Biochemist: The target is a MoaD/ThiS family protein from Nitrosopumilus sp., and the binder is a 93-residue minibinder.
Target sequence: MSSQIHITALYFASAKDATGRRKESIKLPEGTTIRELLLKITSIHPRITNILNTMQISVNYKVVVVDTILKEADEVALLPPVSGG
Starting binder sequence: MSEKALGAFLRVLNQAKNEKNDGEKIYLLSTGYNFAREELEEYKAAGGRIPKADKEHIVIALEKLEEVLEVFAKTNKDAKKLLKKAKELIKQA

Structure prediction before any mutation:
């Protein structure tokens, strides 16, 4: 199927601790959202499940919403939660 | 490290800079240090397969980390230790 994309996941702080790595290439169907990527990441790295909903997500260094559609070569960073107090 | 990854790194540094809890601040800064160190190790292991621009981004990341640590190290022993590590890594880059 020629409709696959490759993205790079970047793991900071507790995400790096949970996955044991700082980055990872992930193959996804074209049209995959960040929400779907996060589910894929929990499948690959079950230990991230409890912290994932607290992480800030960026695509190409910009903060995004989970319904954002991913593109080929996107860099998706799992960043530490923003301290709100 | 790509330019995009540098951007994400700098967002972590800004968050650490604004963090008031010293323990959390050290955790965030250590995370940045380890990320940059591993990027540099990957660059060196690649035997020329990774562009020099990627190394330049790693050096920028480390220099920005050093700037934050210079301030924090005045009042925190763990930051002083981390600063020493960052300076050594920059020398080896």
């Amino acid at each position: 199927m020629s409709s696959q994309i490759h993205i790079t996941a970047l793991y900071f702080a507790s995400a790096k601790d949970a996955t044991g790595r700082r980055k990872e290439s992930i193959k996804l169907p074209e049209g995959t959202t960040i929400r779907e990527l996060l589910l894929k990441i929990t499948s690959i790295h079950p230990r991230i499940t409890n912290i994932l909903n607290t992480m800030q997500i960026s695509v190409n260094y910009k903060v995004v919403v989970v319904d954002t559609i991913l593109k080929e070569a996107d860099e998706v960073a799992l960043l530490p939660p923003v301290s709100g107090g | 490290m790509s330019e995009k990854a540098l951007g994400a790194f700098l967002r972590v540094l800004n968050q650490a800079k604004n963090e008031k809890n010293d323990g959390e601040k050290i955790y965030l800064l250590s995370t940045g240090y380890n990320f940059a160190r591993e990027e540099l190790e990957e660059y060196k292991a690649a035997g020329g397969r990774i562009p020099k621009a990627d190394k330049e981004h790693i050096v920028i990341a480390l220099e920005k980390l050093e700037e934050v640590l210079e301030v924090f190290a005045k009042t925190n022993k763990d930051a002083k230790k981390l600063l020493k590590k960052a300076k050594e890594l920059i020398k080896q880059a």
None of these proteins has been made or tested; the structures and the effects on binding are all computed predictions. The first trial changes V to I at position 12, in the binder's helix 1. How does it fare?

Structural biologist: It is predicted to be strongly deleterious, so the starting design remains the current lead. The binder's V12 packs against F12 and P80 of the target. With I12, the model no longer places the binder reliably, so there are no new contacts to read. The two side chains are both apolar, so the slightly greater bulk of isoleucine may be the problem, though that is only an inference.

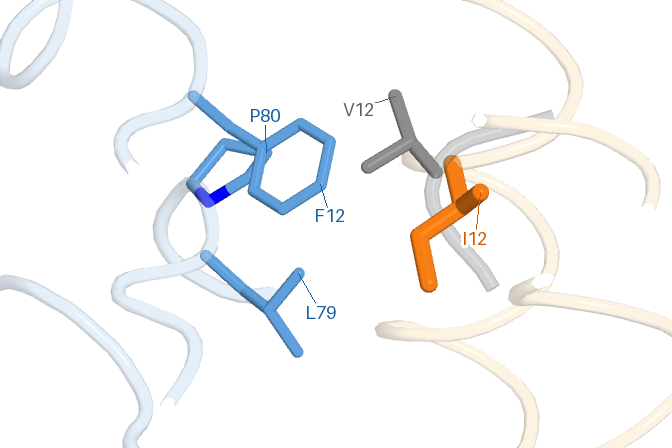
Close-up of V to I at binder position 12, with the old side chain gray, the new one orange, and target residues F12, L79 and P80 blue. Throughout, dashed lines are the polar contacts of just the one model drawn; the discussion ignores those that don't recur across predictions.

Biochemist: What about F to L at position 35, in helix 2 of the binder?

Structural biologist: The calculation strongly disfavors it, and the lead is unchanged. F35 lies against the target's F12 and R22. Leucine is also apolar but has no aromatic ring, which may be what this spot misses. The binding pose is again unreliable, so the loss can't be traced contact by contact.

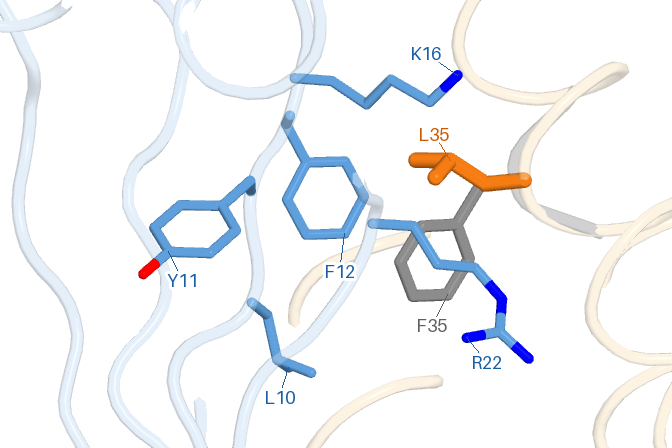
Close-up of F to L at binder position 35, laid onto the earlier design's pose, with target residues L10, Y11, F12, K16 and R22.

Biochemist: Further along helix 2, E becomes W at position 42.

Structural biologist: That mutation is predicted to be very harmful and isn't kept. E42 forms salt bridges with two basic target residues, R22 and K23. Tryptophan is large and uncharged, so it can't replace them, which probably matters here. No dependable pose emerges for the variant.

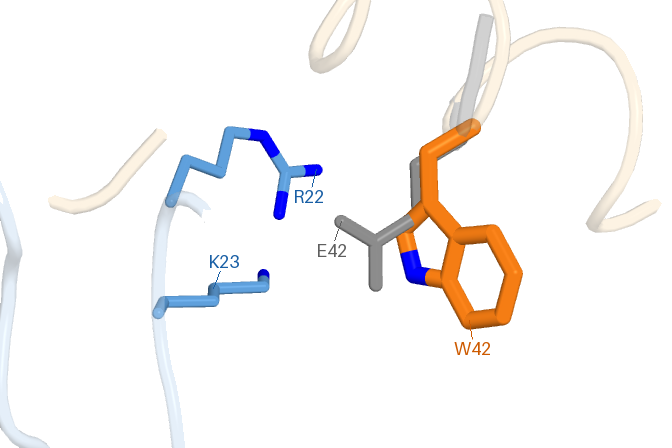
Close-up of E to W at binder position 42, laid onto the earlier design's pose, with target residues R22 and K23.

Biochemist: Back in helix 1, the next trial puts I in place of A at position 5.

Structural biologist: Strongly deleterious, by prediction; the lead stands. A5 makes a hydrogen bond to the target's E75 through its own backbone, not its side chain. Isoleucine is much bulkier than alanine and may crowd this close approach, but without a credible pose for the variant that remains a guess.

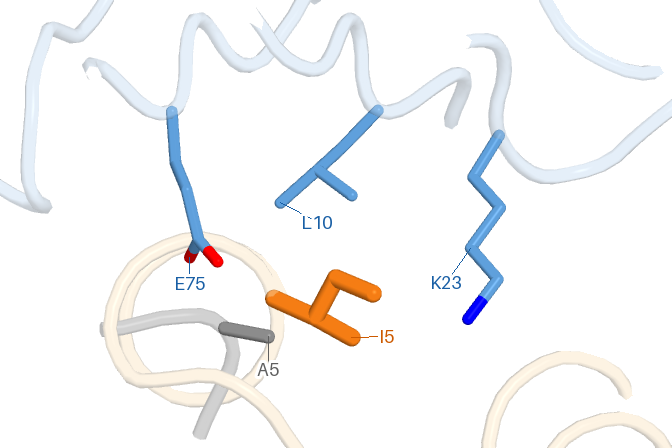
Close-up of A to I at binder position 5, laid onto the earlier design's pose, with target residues L10, K23 and E75.

Biochemist: And E to Y at position 39, in helix 2?

Structural biologist: This one is heavily disfavored by the calculation and is dropped. E39 packs on the target's R22 and forms salt bridges with R22 and K23. Tyrosine brings a ring but no negative charge to pair with those two basic residues, a likely reason for the loss. The variant's pose can't be trusted either.

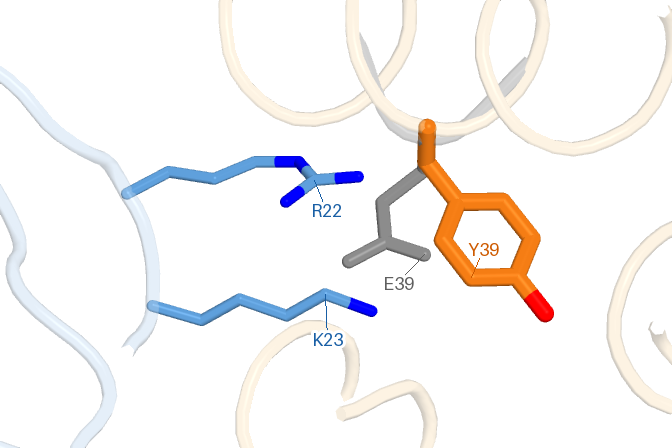
Close-up of E to Y at binder position 39, laid onto the earlier design's pose, with target residues R22 and K23.

Biochemist: Position 42 is tried again, this time E to D.

Structural biologist: Here the mutation is predicted to be beneficial, and the design carrying D42 becomes the current lead. E42 bridged to both R22 and K23 of the target; D42 keeps only the salt bridge with R22. Aspartate preserves the negative charge on a shorter side chain, which fits with the site tolerating it. Why it should be an improvement, the contacts don't say.

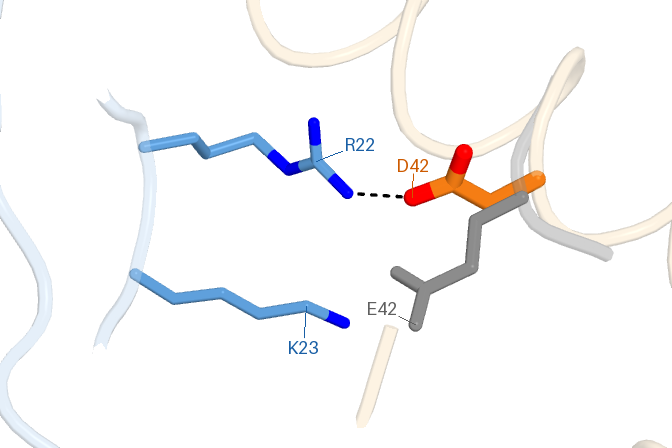
Close-up of E to D at binder position 42, with target residues R22 and K23.

Biochemist: Starting from that lead, D goes to I at the same position.

Structural biologist: The prediction is strongly unfavorable, so D42 stays. Isoleucine has no charge with which to hold the target's R22. Like tryptophan before it, it leaves the model without a reliable pose, and loss of the acidic group is a plausible common cause.

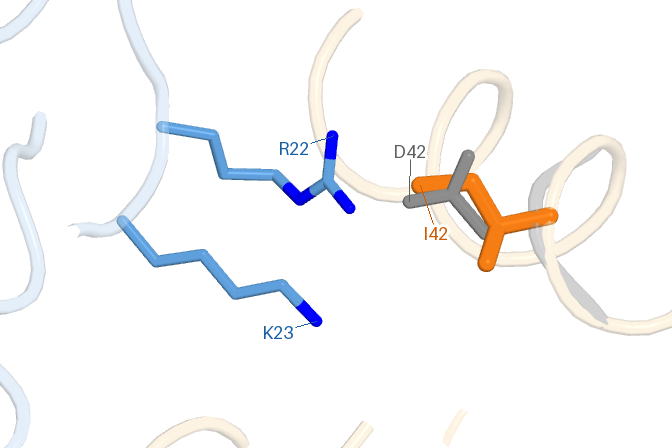
Close-up of D to I at binder position 42, laid onto the earlier design's pose, with target residues R22 and K23.

Biochemist: Now a loop residue of the binder: E to R at position 19.

Structural biologist: It is predicted to be severely harmful, and the lead doesn't change. In the lead, E19 has only marginal contact with the target's S83. The mutation reverses the charge, but so slight a contact doesn't account for so large a drop, and the variant has no convincing pose to examine.

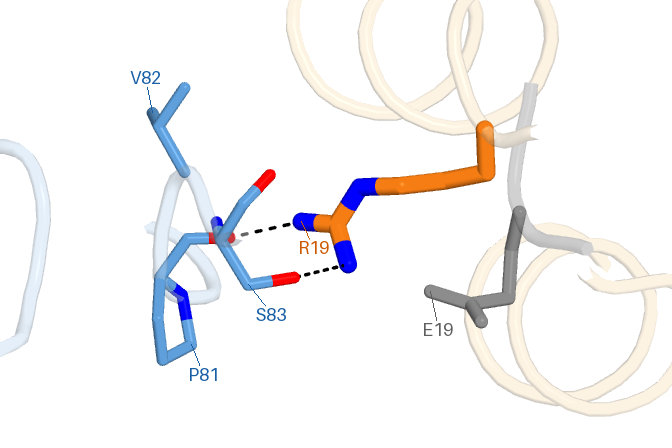
Close-up of E to R at binder position 19, with target residues P81, V82 and S83.

Biochemist: The next trial makes two mutations together in helix 1: K to Y at position 4 and R to I at position 11.

Structural biologist: As a pair they are favored by the calculation, and both enter the current lead. K4 hydrogen-bonded to the target's N60 and packed on N60 and E75; Y4 gives up that hydrogen bond and packs on N60, Y61 and E75. R11 hydrogen-bonded to the backbone of the target's Y61 and packed on L79; I11 keeps only the packing on L79. Less polar side chains may suit this patch better, but the trial can't divide the credit between the two.

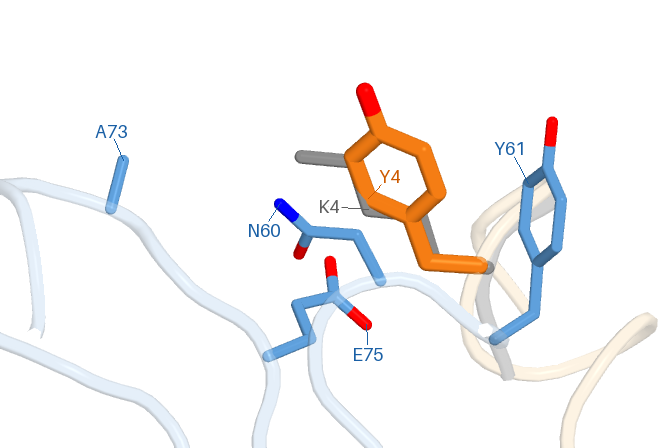
Close-up of K to Y at binder position 4, with target residues N60, Y61, A73 and E75.

Biochemist: In helix 2, Y is changed to D at position 27.

Structural biologist: The calculation disfavors it, clearly though less severely than most of the rejected mutations so far, and Y27 is retained. Y27 packs on the target's A13 and hydrogen-bonds to D17 and to the backbone of A13 and S14. D27 has no lasting contact with the target. Aspartate lacks the ring and puts a negative charge near the target's own D17, which may add to the loss.

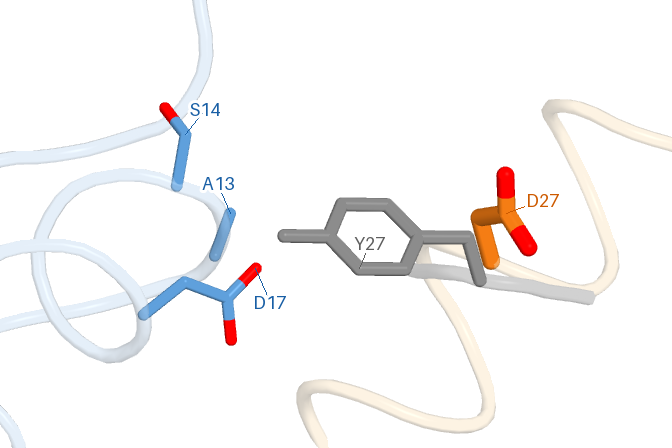
Close-up of Y to D at binder position 27, with target residues A13, S14 and D17.

Biochemist: Does K at position 27, instead of Y, behave differently?

Structural biologist: It is predicted to be strongly deleterious, a larger loss than with aspartate, so the lead still has Y27. K27 also loses all the steady contacts tyrosine makes with A13, S14 and D17. Lysine's positive charge might have been expected to suit D17, yet it doesn't compensate in the model; the missing aromatic ring may matter more.

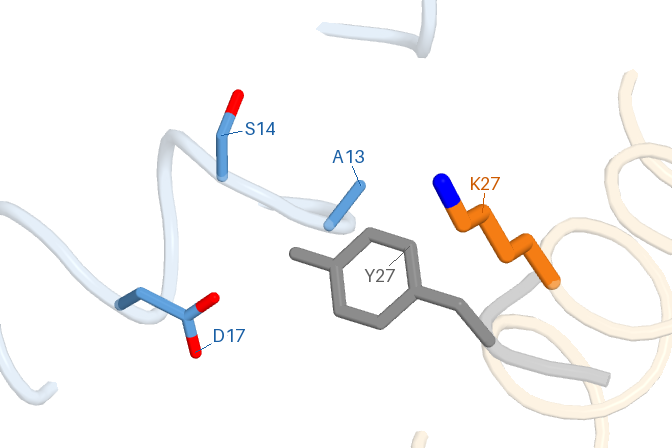
Close-up of Y to K at binder position 27, with target residues A13, S14 and D17.

Biochemist: One turn further along helix 2, T becomes D at position 31.

Structural biologist: This mutation is predicted to be strongly beneficial, and D31 joins the current lead. T31 packed on the target's F12 and A13. D31 keeps that packing and adds a hydrogen bond to the backbone of A13. That added polar contact is a reasonable explanation for the gain.

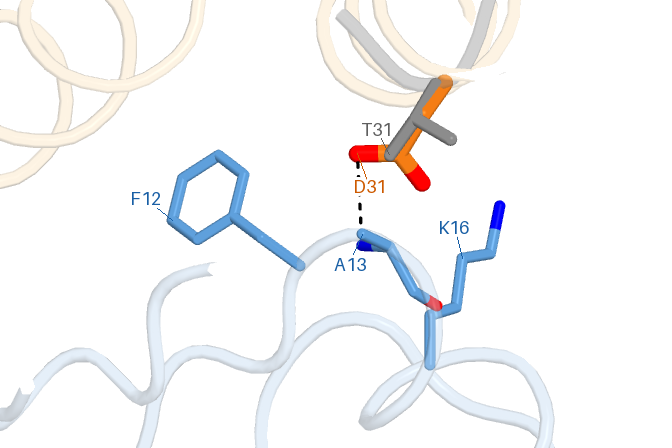
Close-up of T to D at binder position 31, with target residues F12, A13 and K16.

Biochemist: Another pair, both in helix 2: Y to S at position 27 and D to M at position 31.

Structural biologist: Together they are predicted to be very harmful, and neither is kept. S27 holds no steady contact with the target. M31 still packs on A13 but loses both the packing on F12 and the hydrogen bond to A13's backbone. Elsewhere, the binder's Q15 loses a hydrogen bond to the backbone of P80. Serine has no ring and methionine no charge, so both changes may contribute; their shares can't be separated.

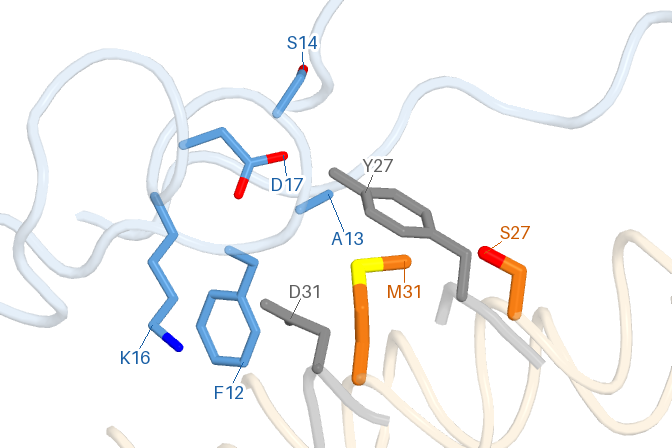
Close-up of Y to S at binder position 27 and D to M at position 31, with target residues F12, A13, S14, K16 and D17.

Biochemist: Then A to M at position 5, in helix 1, together with E to I at position 19, in the loop.

Structural biologist: The pair is strongly disfavored by the calculation, leaving the lead as it was. A5 sits only lightly against the target's L10 and E75, while M5 packs on L10. E19 hydrogen-bonds to S83 in the lead; I19, which is apolar, has no steady contact. Q15 of the binder also loses hydrogen bonds to Q56 and to the backbone of P81, while D42 gains a salt bridge with K23. The lost polar contacts may outweigh the gains, but neither mutation can be blamed alone.

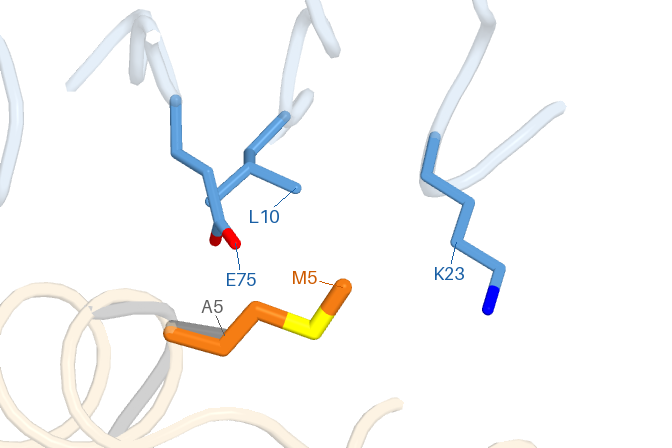
Close-up of A to M at binder position 5, with target residues L10, K23 and E75.

Biochemist: Position 35 comes up again, now F to Y.

Structural biologist: It is predicted to be neutral, and the lead keeps F35. Y35 still packs on the target's F12 and R22 and adds a hydrogen bond to R22's backbone. Nearby, the binder's F9 gains packing on F12, while E39 loses its salt bridge with K23. The gains and the loss may roughly cancel. Tyrosine, unlike leucine, keeps the aromatic ring.

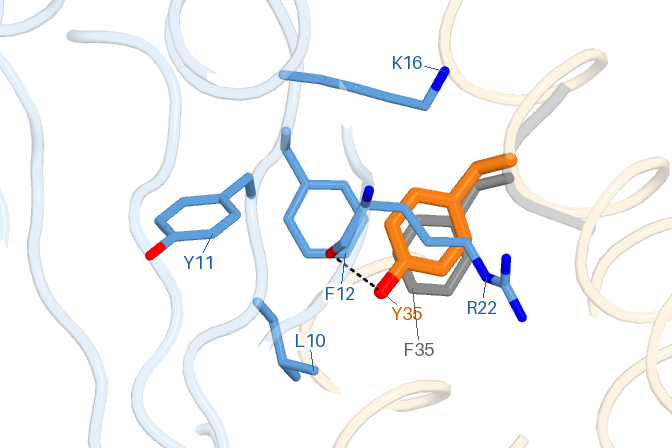
Close-up of F to Y at binder position 35, with target residues L10, Y11, F12, K16 and R22.

Biochemist: What does G to A at position 23, in helix 2, do?

Structural biologist: It is predicted to be harmless but no help, so G23 stays in the lead. Neither glycine nor alanine touches the target steadily here, which fits the lack of effect.

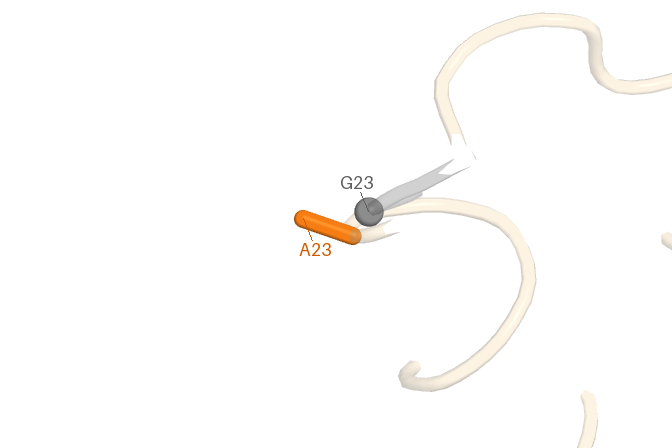
Close-up of G to A at binder position 23, where no target residue is close enough to be drawn.

Biochemist: And A to I at position 8, in helix 1?

Structural biologist: Strongly deleterious, according to the prediction, and not adopted. A8 packs on the target's F12; I8 packs on F12, A77 and L79. Y27 also gains packing on D17, but Q15 loses its hydrogen bond to Q56. More apolar contact evidently isn't enough, and the extra bulk may disturb the fit nearby.

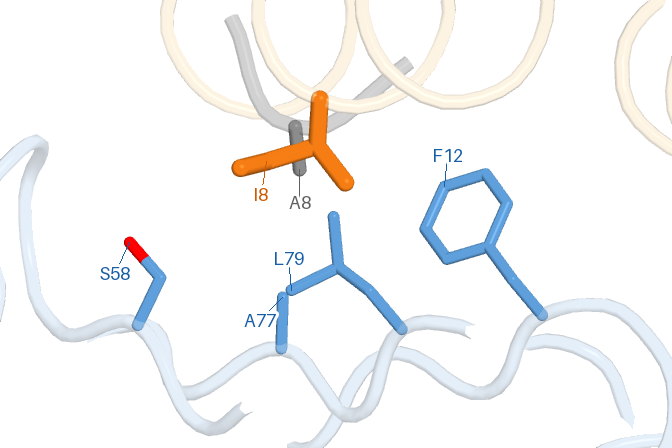
Close-up of A to I at binder position 8, with target residues F12, S58, A77 and L79.

Biochemist: The next pair is again in helix 1: V to F at position 12 and Q to W at position 15.

Structural biologist: The two together are predicted to be very harmful, so the lead is unchanged. F12 of the binder packs on the target's F12 and P80, just as V12 does. Q15 hydrogen-bonds to Q56 and to the backbone of P80 and P81; W15 trades all of that for packing on P80, P81, V82 and S83. The binder's L28 also loses its packing on P80. Large side chains may fit poorly here, and tryptophan doesn't replace the lost hydrogen bonds, but the trial doesn't separate the two effects.

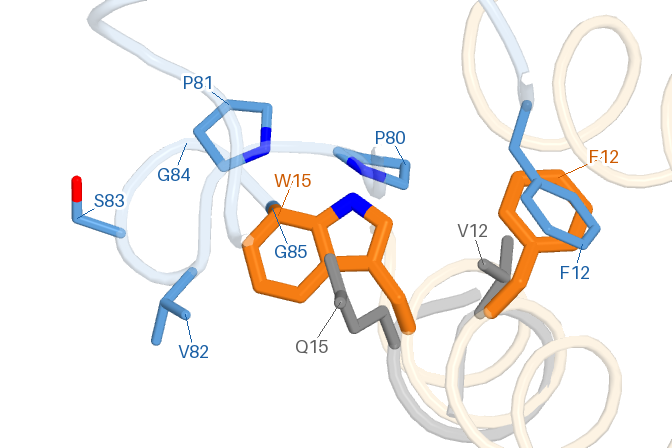
Close-up of V to F at binder position 12 and Q to W at position 15, with target residues F12, P80, P81, V82, S83, G84 and G85.

Biochemist: Which design is the overall best, then?

Structural biologist: The one that gained D31, which also carries Y4, I11 and D42. Its predicted advantage over the starting design is large.
Final binder sequence: MSEYALGAFLIVLNQAKNEKNDGEKIYLLSDGYNFAREELEDYKAAGGRIPKADKEHIVIALEKLEEVLEVFAKTNKDAKKLLKKAKELIKQA

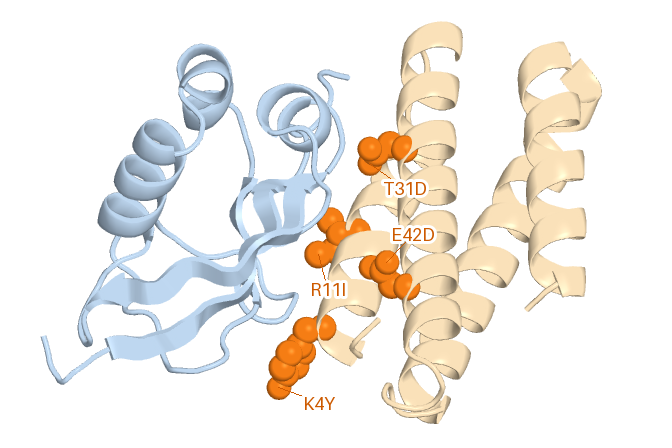
The whole final complex, with the target pale blue, the binder pale orange, and the side chains that differ from the start shown as orange spheres.

Biochemist: What does this target want from a binder?

Structural biologist: The predictions favor acidic side chains facing the target's basic R22 and K23. At position 42, aspartate does better than glutamate, while both uncharged replacements fail; at position 39, glutamate is preferred to tyrosine. E38 also bridges to R22 and to K16, but it was never varied.

Beside these, position 35 calls for an aromatic residue: phenylalanine and tyrosine score alike, and leucine fails. Position 27 favors tyrosine, which combines a ring with hydrogen bonding near A13, S14 and D17. Aspartate and lysine both do worse there, and serine fails in a pair. At position 31, aspartate is the clearest single gain, reaching A13's backbone while still packing on F12.

Helix 1 needs a closer fit. The predictions favor keeping alanine at position 8 and valine at position 12, since isoleucine fails at each. Alanine is also the safer choice at position 5: isoleucine fails alone, and methionine fails alongside another change. Tyrosine at position 4 and isoleucine at position 11 help as a pair, with their separate values unknown. Glutamine at position 15 is worth keeping for its hydrogen bonds, though tryptophan was tried only together with a change at position 12. Glutamate at position 19 also looks worth keeping, although its contacts don't fully explain why.

What to avoid, then, is adding bulk to the tight positions of helix 1, or giving up charge opposite R22 and K23, in the hope that more apolar contact will make up for it.